Client: The target is the DNA replication complex GINS protein PSF2, from Neoptera: MDPYEVEFIGENRIISVIPNFSYDKIYLICGEFGPFRAGLPINVPLWLAMMLKQKQKCRIVPPDWMELDTLENIKEEEKRSRFFTKMPNEHYMVEAKLILGAASEDVPNAAEIKTIIKDIWDIRMSKLRTSMDALMKSGGGYGRLDHLTMMEINSAKPLLPSAMDYLLQIQKKAQQRVQQPSALNTSTFSQSGSSQNT

The starting binder is a nanobody: EVQLLESGGGEVQPGGSLRLSCAASGFTVSSRIMSWYRQAPGKQREWVSVITKVGSTFYAESVKGRFTISRDNAKNTLYLQMSSLRAEDTAVYYCTSYVPSEDNPYQFYSYWGQGTLVTVKP

The two are predicted to dock like this:
Amino acid sequence: MDPYEVEFIGENRIISVIPNFSYDKIYLICGEFGPFRAGLPINVPLWLAMMLKQKQKCRIVPPDWMELDTLENIKEEEKRSRFFTKMPNEHYMVEAKLILGAASEDVPNAAEIKTIIKDIWDIRMSKLRTSMDALMKSGGGYGRLDHLTMMEINSAKPLLPSAMDYLLQIQKKAQQRVQQPSALNTSTFSQSGSSQNT
Amino acid sequence: EVQLLESGGGEVQPGGSLRLSCAASGFTVSSRIMSWYRQAPGKQREWVSVITKVGSTFYAESVKGRFTISRDNAKNTLYLQMSSLRAEDTAVYYCTSYVPSEDNPYQFYSYWGQGTLVTVKP
């Protein structure tokens, strides 16, 4: 399993819920949660929110970005830009999939939101493929990877494993460093993509 | 400063209708989770309805189908439209707003209005 996939699975993403029950604070090995009061919003890890929703013990408060006008603006900016634009968060696709799968009744315009998120993801995958093709052909070109999520990189891995390994490494370095994204090493990707025998 | 001012309470006959208003200042009504609570004499405060930042609405089972929460962003006002009112709906109704707590990121700090009395005649 890719280290980035393991990190995502274990991440305690926070989401707001509205319980339909009241209960004192609970203490688990992974943390303490509560107190819960019926009708009172509380922030919990996404895994706990999904458990509570599955048991019909809460309603999900959709994230602020899961709104039609917000997503349409994000889509239009992504369409206009040659580069990747900022997404609501690193895990927006999985967050949306989980919320819309378990709690679509809690999301206004859920069907339209699902479609727009899919459209955004498709645009970004097309850009990623175009950027990787340009890297393979030019030998010296590179694309900006700011705002590209690890899930999007991992979704492209099966097509171009060696190029994706370099992109993952560059993304990891940019996330670890203070505010100076490094350009791709142009010679490395160019070597991989310009081979005449494949 | 955050302020919430409820109005629209009064007396009404069973089966009647009433619209409560909550004028907000110090924040925009669409920027926070907002709700209505009620407290009947001698009883604990009871959640009635909530509206999220993105407009999702939820209701307590006792009022579902009879009450509607809404907001008007231009007037910066939260509403509760109450219909098919019953004697058990008699209570002081409170408007609330919620902000994530700085001290505990898993909890919300709540702001409350003074309340408006609704009396449904027996």

Where do they meet?

Consultant: The site centres on target strand residues Ile18, Ile42, Asn43 and Arg59 and the loop from Ala38 to Pro41. The binder's CDR3 lies along target Leu40 to Pro45, its framework meets Ala38 and Gly39, and its CDR2 reaches Ile18, Arg59, Asp64, Asp106 and Pro108. Numbering is sequential along each chain, with no antibody scheme. All structures and outcomes here are computed, and none is measured.

Client: What would you expect if S56T/P105V were applied to the binder?

Consultant: Expect weaker binding, probably. In the starting design, our incumbent, CDR2 Ser56 hydrogen-bonds to the backbone of target Asp106 and rests against Pro108, while the backbone of CDR3 Pro105 bonds to target Asn43. The variant has no reliable placement, and neither change can be blamed separately.

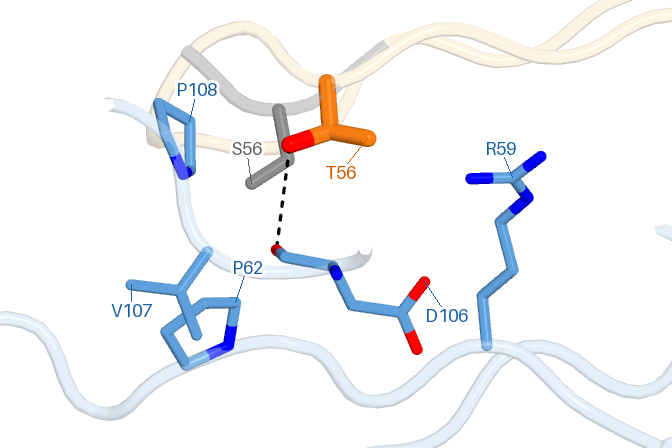
S56T is shown with the old side chain in gray, the new one in orange, and target residues including Asp106 and Pro108 in blue. Here and below, any dashes link polar atoms that lie close in one sampled model; the text counts only contacts that most of the models share.

Client: How would you characterise the impact of I33V/S56L on the bound state?

Consultant: It is predicted to be greatly destabilised. Valine shortens CDR1 Ile33, which sits against target Pro41 and Val61, and leucine removes the hydroxyl of binder Ser56. Either could matter, but the variant's position is too uncertain to tell.

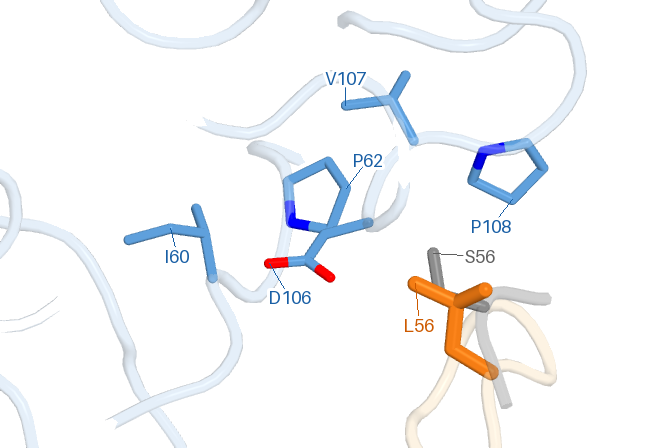
S56L is shown with target Pro62, Asp106 and Pro108.

Client: Can you tell me whether Q107M damages the interface?

Consultant: No, predicted binding holds, and the incumbent stays. CDR3 Gln107 only grazes target Gly34. Methionine brushes Gly34, Pro35 and Ile42, while binder Tyr106 loses contact with target Val44. The greasier side chain apparently buries too little to help.

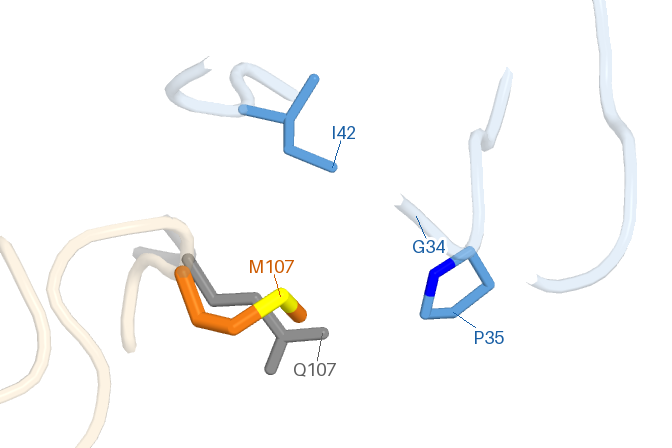
Q107M is shown with target Gly34, Pro35 and Ile42.

Client: True or false: I33Q/F58K binds less tightly than the incumbent.

Consultant: True, it is predicted to bind less tightly. CDR2 Phe58 lies against target Ile18, Arg59 and Asp106, so lysine would trade an aromatic surface for a positive charge near an arginine. Glutamine also makes binder position 33 polar. Both are plausible costs, but no dependable pose emerges to distinguish them.

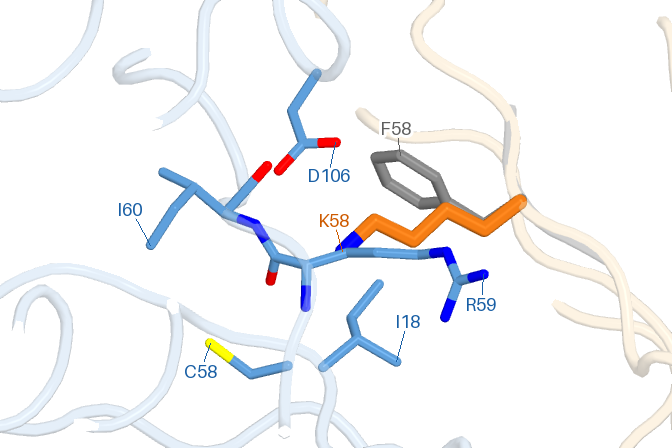
F58K is laid onto the earlier design's pose, beside target Ile18, Arg59 and Asp106.

Client: How's binding affected by V54I?

Consultant: Negatively, in the prediction. CDR2 Val54 nestles against target Pro62, Glu67 and Pro108. There may be little room for a larger side chain, though the variant cannot be placed well enough to confirm crowding.

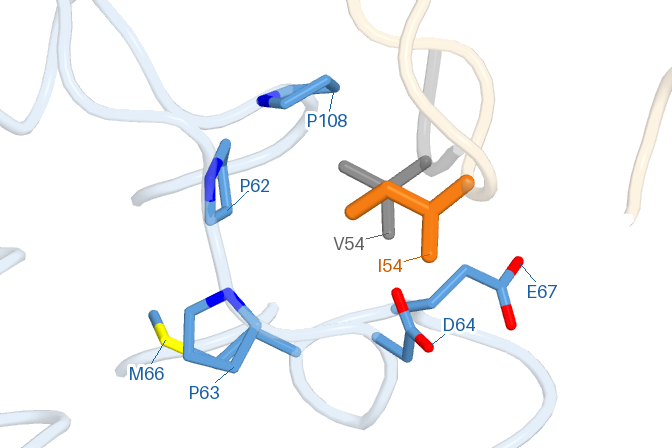
V54I is shown with target Pro62, Glu67 and Pro108.

Client: Explain how F58W changes binding.

Consultant: It leaves predicted binding as is. Tryptophan keeps the contacts with target Ile18, Arg59 and Asp106 and adds Ile60 and Val61. A larger aromatic ring seems to fit without offering an advantage, so Phe58 stays.

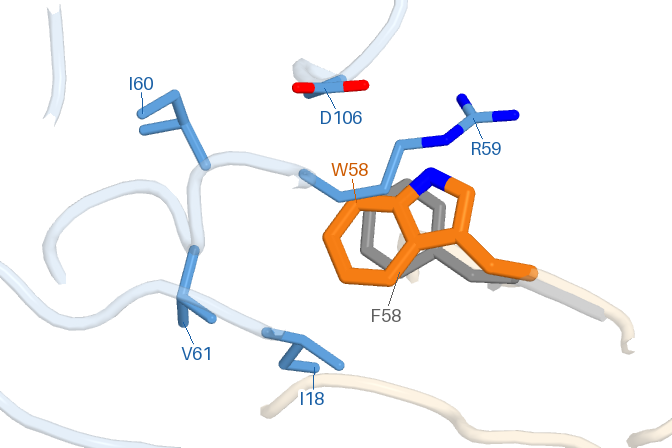
F58W is shown with target Ile18, Arg59, Ile60, Val61 and Asp106.

Client: What would you expect from F58W/F108N?

Consultant: Expect roughly unchanged binding. Here binder Trp58 meets target Ile18, Arg59 and Val61. CDR3 Phe108 covers target Pro41, Ile42 and Asn43, whereas asparagine hydrogen-bonds to the Pro41 backbone, perhaps offsetting the lost packing. Binder Val54 also loses target Pro62. Neither change is kept.

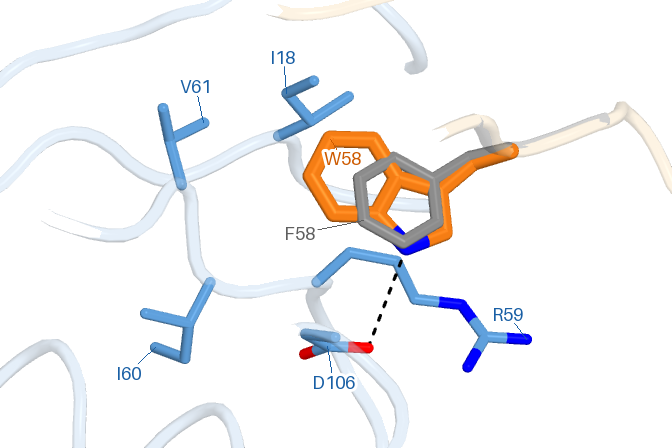
F58W is shown with target residues including Ile18, Arg59 and Val61.

Client: How would you characterise the impact of Y106F on the bound state?

Consultant: It is strongly destabilised in the model. CDR3 Tyr106 lies against target Ile14, Asn43, Val44 and Pro45, with a backbone-to-backbone hydrogen bond to Asn43. Phenylalanine lacks only the hydroxyl, yet yields no trustworthy pose. That suggests the hydroxyl matters, although these contacts do not show why.

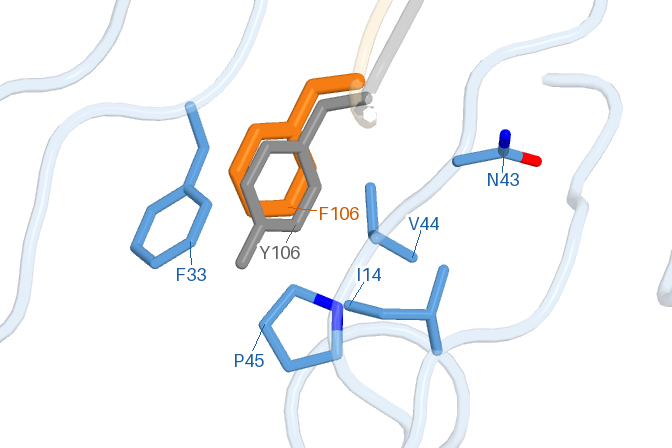
Y106F is shown with target Ile14, Asn43, Val44 and Pro45.

Client: Can you tell me whether S56E damages the interface?

Consultant: Yes, predicted binding suffers badly. The small serine that bonds to the backbone of target Asp106 gives way to a longer, negatively charged side chain. Repulsion from that aspartate may contribute, but the variant's contacts are unresolved.

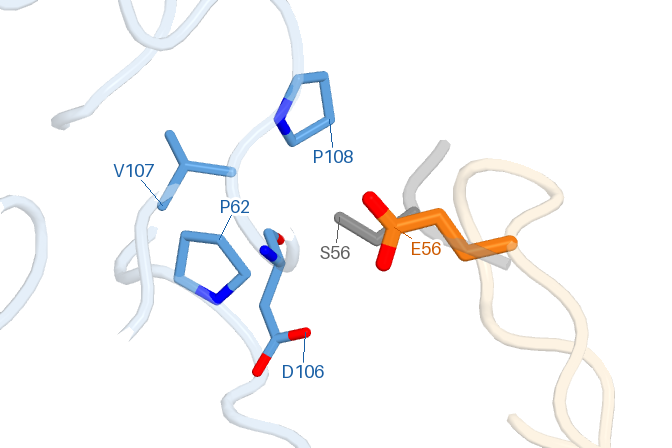
S56E is shown with target Pro62, Asp106 and Pro108.

Client: True or false: Q107P binds less tightly than the incumbent.

Consultant: False; it is predicted to bind far more tightly, and becomes the incumbent. Where glutamine skims target Gly34, proline settles against Ile42 and Asn43. Its ring restricts the backbone and may hold CDR3 in a shape suited to this strand. Other contacts shift: binder Asn104 gains a hydrogen bond to target Asn43 as Pro105 loses its own, and binder Val54 and Tyr106 part from target Glu67 and Ile14, respectively.

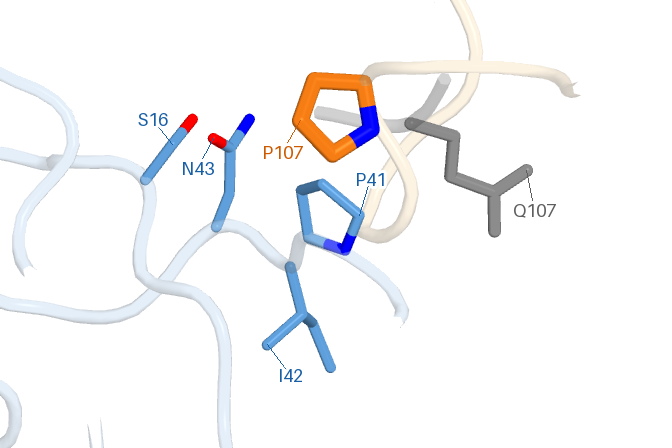
Q107P is shown with the old binder laid onto the new pose, beside target Pro41, Ile42 and Asn43.

Client: How's binding affected by S56N?

Consultant: Very negatively, by prediction. In this incumbent, Ser56 hydrogen-bonds to target Asp106. Asparagine can also donate hydrogen bonds, but the variant finds no convincing placement. Since it is neutral, charge alone seems unable to explain the losses at this position; a larger polar group may simply fit poorly.

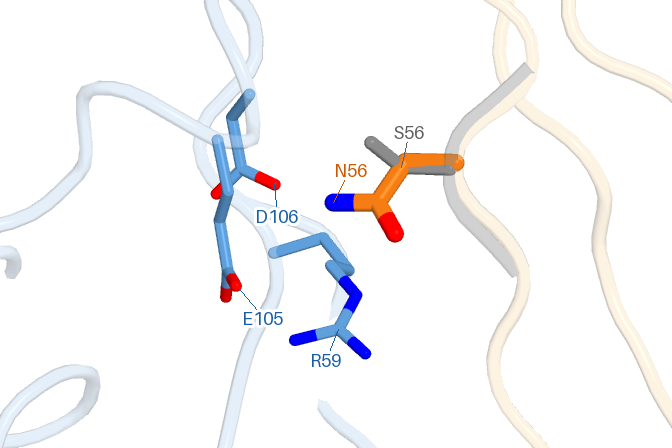
S56N is laid onto the earlier design's pose, beside target Arg59, Glu105 and Asp106.

Client: Explain briefly how S56I/F108Y changes binding.

Consultant: It boosts predicted binding, and both changes are carried forward. Binder Ile56 exchanges serine's hydrogen bond for packing against target Arg59, Asp106 and Pro108, whose carbon surfaces may suit it. Binder Tyr108 rests on target Pro41, as phenylalanine does. Binder Pro107 also gains Pro41, while Asn104 loses its bond to target Asn43. This step cannot divide the credit between the two changes.

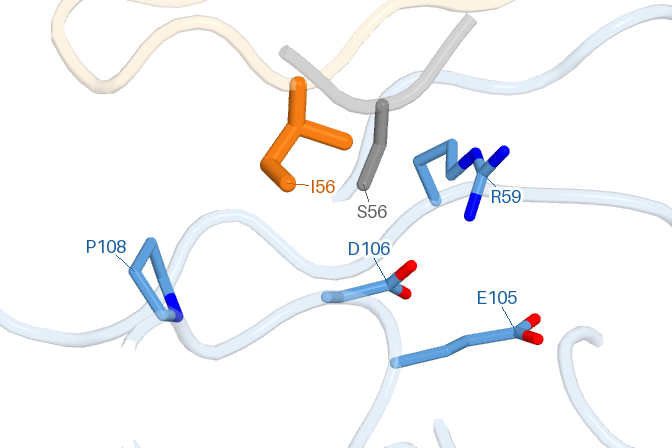
S56I is shown with target Arg59, Glu105, Asp106 and Pro108.

Client: What would you expect if V54G were applied?

Consultant: Expect stronger binding, probably, making this the new incumbent. Valine leans on target Pro108, whereas glycine hardly reaches it, so added contact is not the explanation. Less bulk or a freer backbone may help CDR2 settle, which would also fit the loss with the larger isoleucine.

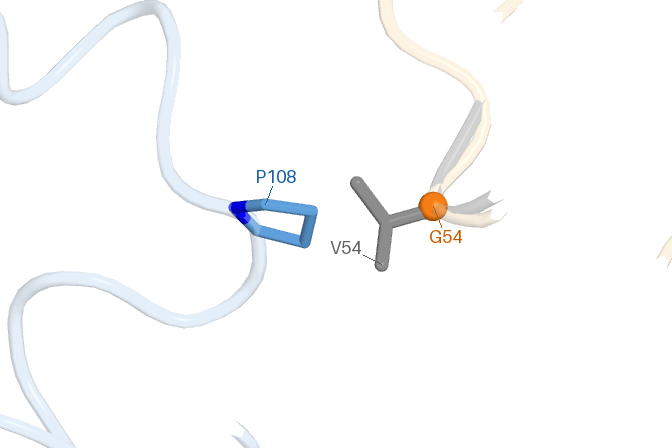
V54G is shown with the old binder laid onto the new pose, beside target Pro108.

Client: How would you characterise the impact of P107Q on the bound state?

Consultant: The modelled bound state is greatly destabilised. Proline lies against target Pro41, Ile42 and Asn43, while glutamine just brushes Asn43. Binder Tyr98 loses its packing and hydrogen bond with target Gly39, and binder Trp47 loses target Asn20. Some starting contacts return, including the bond from binder Pro105 to Asn43, but apparently cannot compensate. Proline stays, and seems to organise the interface beyond its own contacts.

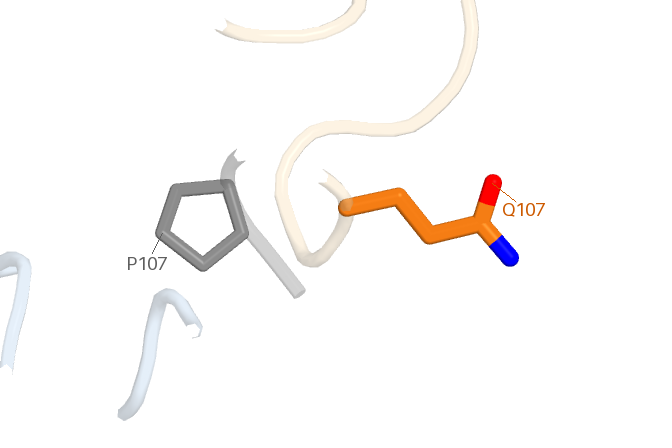
P107Q is shown with the old binder laid onto the new pose and no target residue close enough to draw.

Client: Can you tell me whether N104D damages the interface?

Consultant: No, binding is expected to hold. CDR3 Asn104 only skims target Asn43, and aspartate makes no consistent contact. The position seems peripheral enough to tolerate a charge. The incumbent is unchanged.

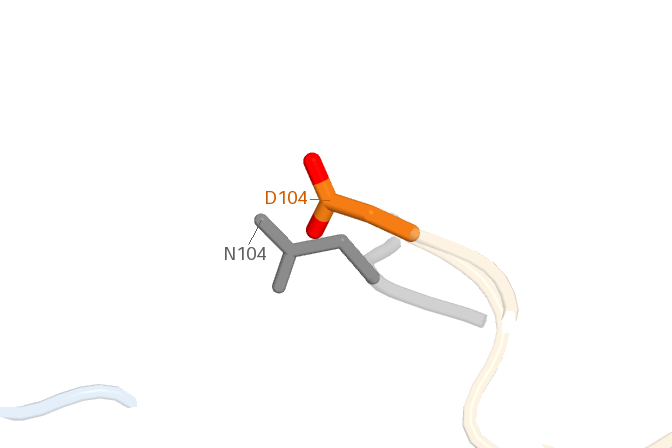
N104D is shown with no target residue near enough to draw.

Client: True or false: I33V binds less tightly than the incumbent.

Consultant: True, and the predicted loss is large. Ile33 lightly touches target Ile18, Pro41 and Val61, and valine no longer reaches Val61. Binder Tyr98 also loses its hold on target Gly39, and binder Pro105 leaves target Ile42. Isoleucine may act as a spacer that keeps CDR3 seated. This also means the earlier I33V/S56L loss cannot be pinned on leucine.

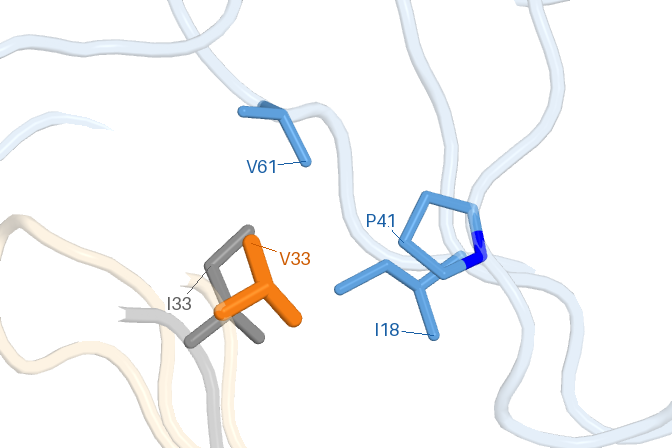
I33V is shown with target Ile18, Pro41 and Val61.

Client: How's binding affected by V50M?

Consultant: Very negatively, in the model. Framework Val50 sits against target Ile18; methionine keeps that contact and adds Gly39. The contacts do not explain the loss, though a long, flexible side chain may fit here less well than a compact one.

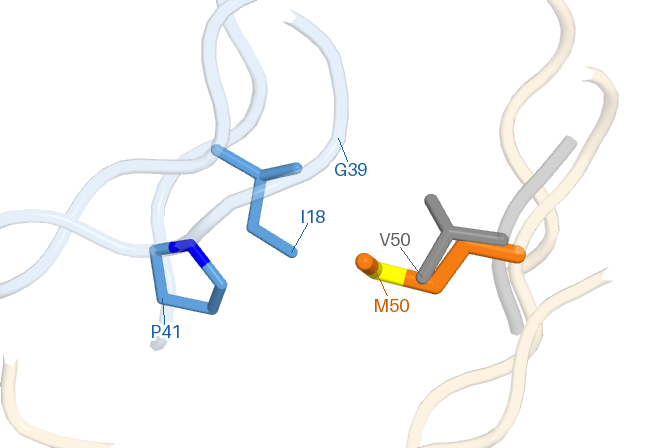
V50M is shown with target Ile18, Gly39 and Pro41.

Client: Which design comes out best overall?

Consultant: The one carrying V54G/S56I/Q107P/F108Y, which has a confidently modelled interface and is predicted to bind far better than the start: EVQLLESGGGEVQPGGSLRLSCAASGFTVSSRIMSWYRQAPGKQREWVSVITKGGITFYAESVKGRFTISRDNAKNTLYLQMSSLRAEDTAVYYCTSYVPSEDNPYPYYSYWGQGTLVTVKP

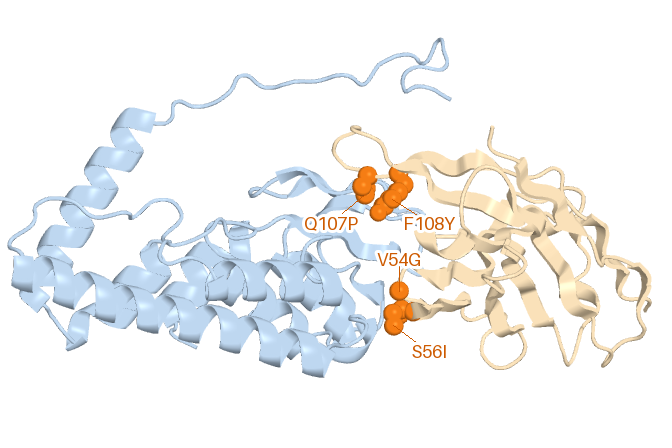
The final complex is shown with the target in pale blue, the binder in pale orange, and side chains that differ from the start as orange spheres.

Client: What does this target want from a binder?

Consultant: The predictions favour ring-shaped CDR3 side chains along target Gly39 to Asn43, with the clearest evidence for binder Pro107. In the final model, binder Pro105 pairs its backbone with target Asn43, and Tyr108 covers Pro41. Binder Tyr98 and Tyr106 combine packing with hydrogen bonds to the backbones of target Gly39 and Pro35, respectively.

In CDR2, they favour glycine at 54, an aromatic ring at 58 against target Ile18 and Arg59, and isoleucine at 56 against target Asp106 and Pro108, at least alongside binder Tyr108. Binder Lys53 forms a salt bridge to target Asp64, and framework Trp47 covers target Asn20, Ala38 and Gly39, though no step varies these two or Tyr98.

They disfavour glutamate or asparagine at binder position 56, extra bulk at 54, methionine at 50, shortening Ile33 and removing the Tyr106 hydroxyl. Added contact alone is a poor guide here: the predictions seem to favour side chains that fit closely and keep the loops seated.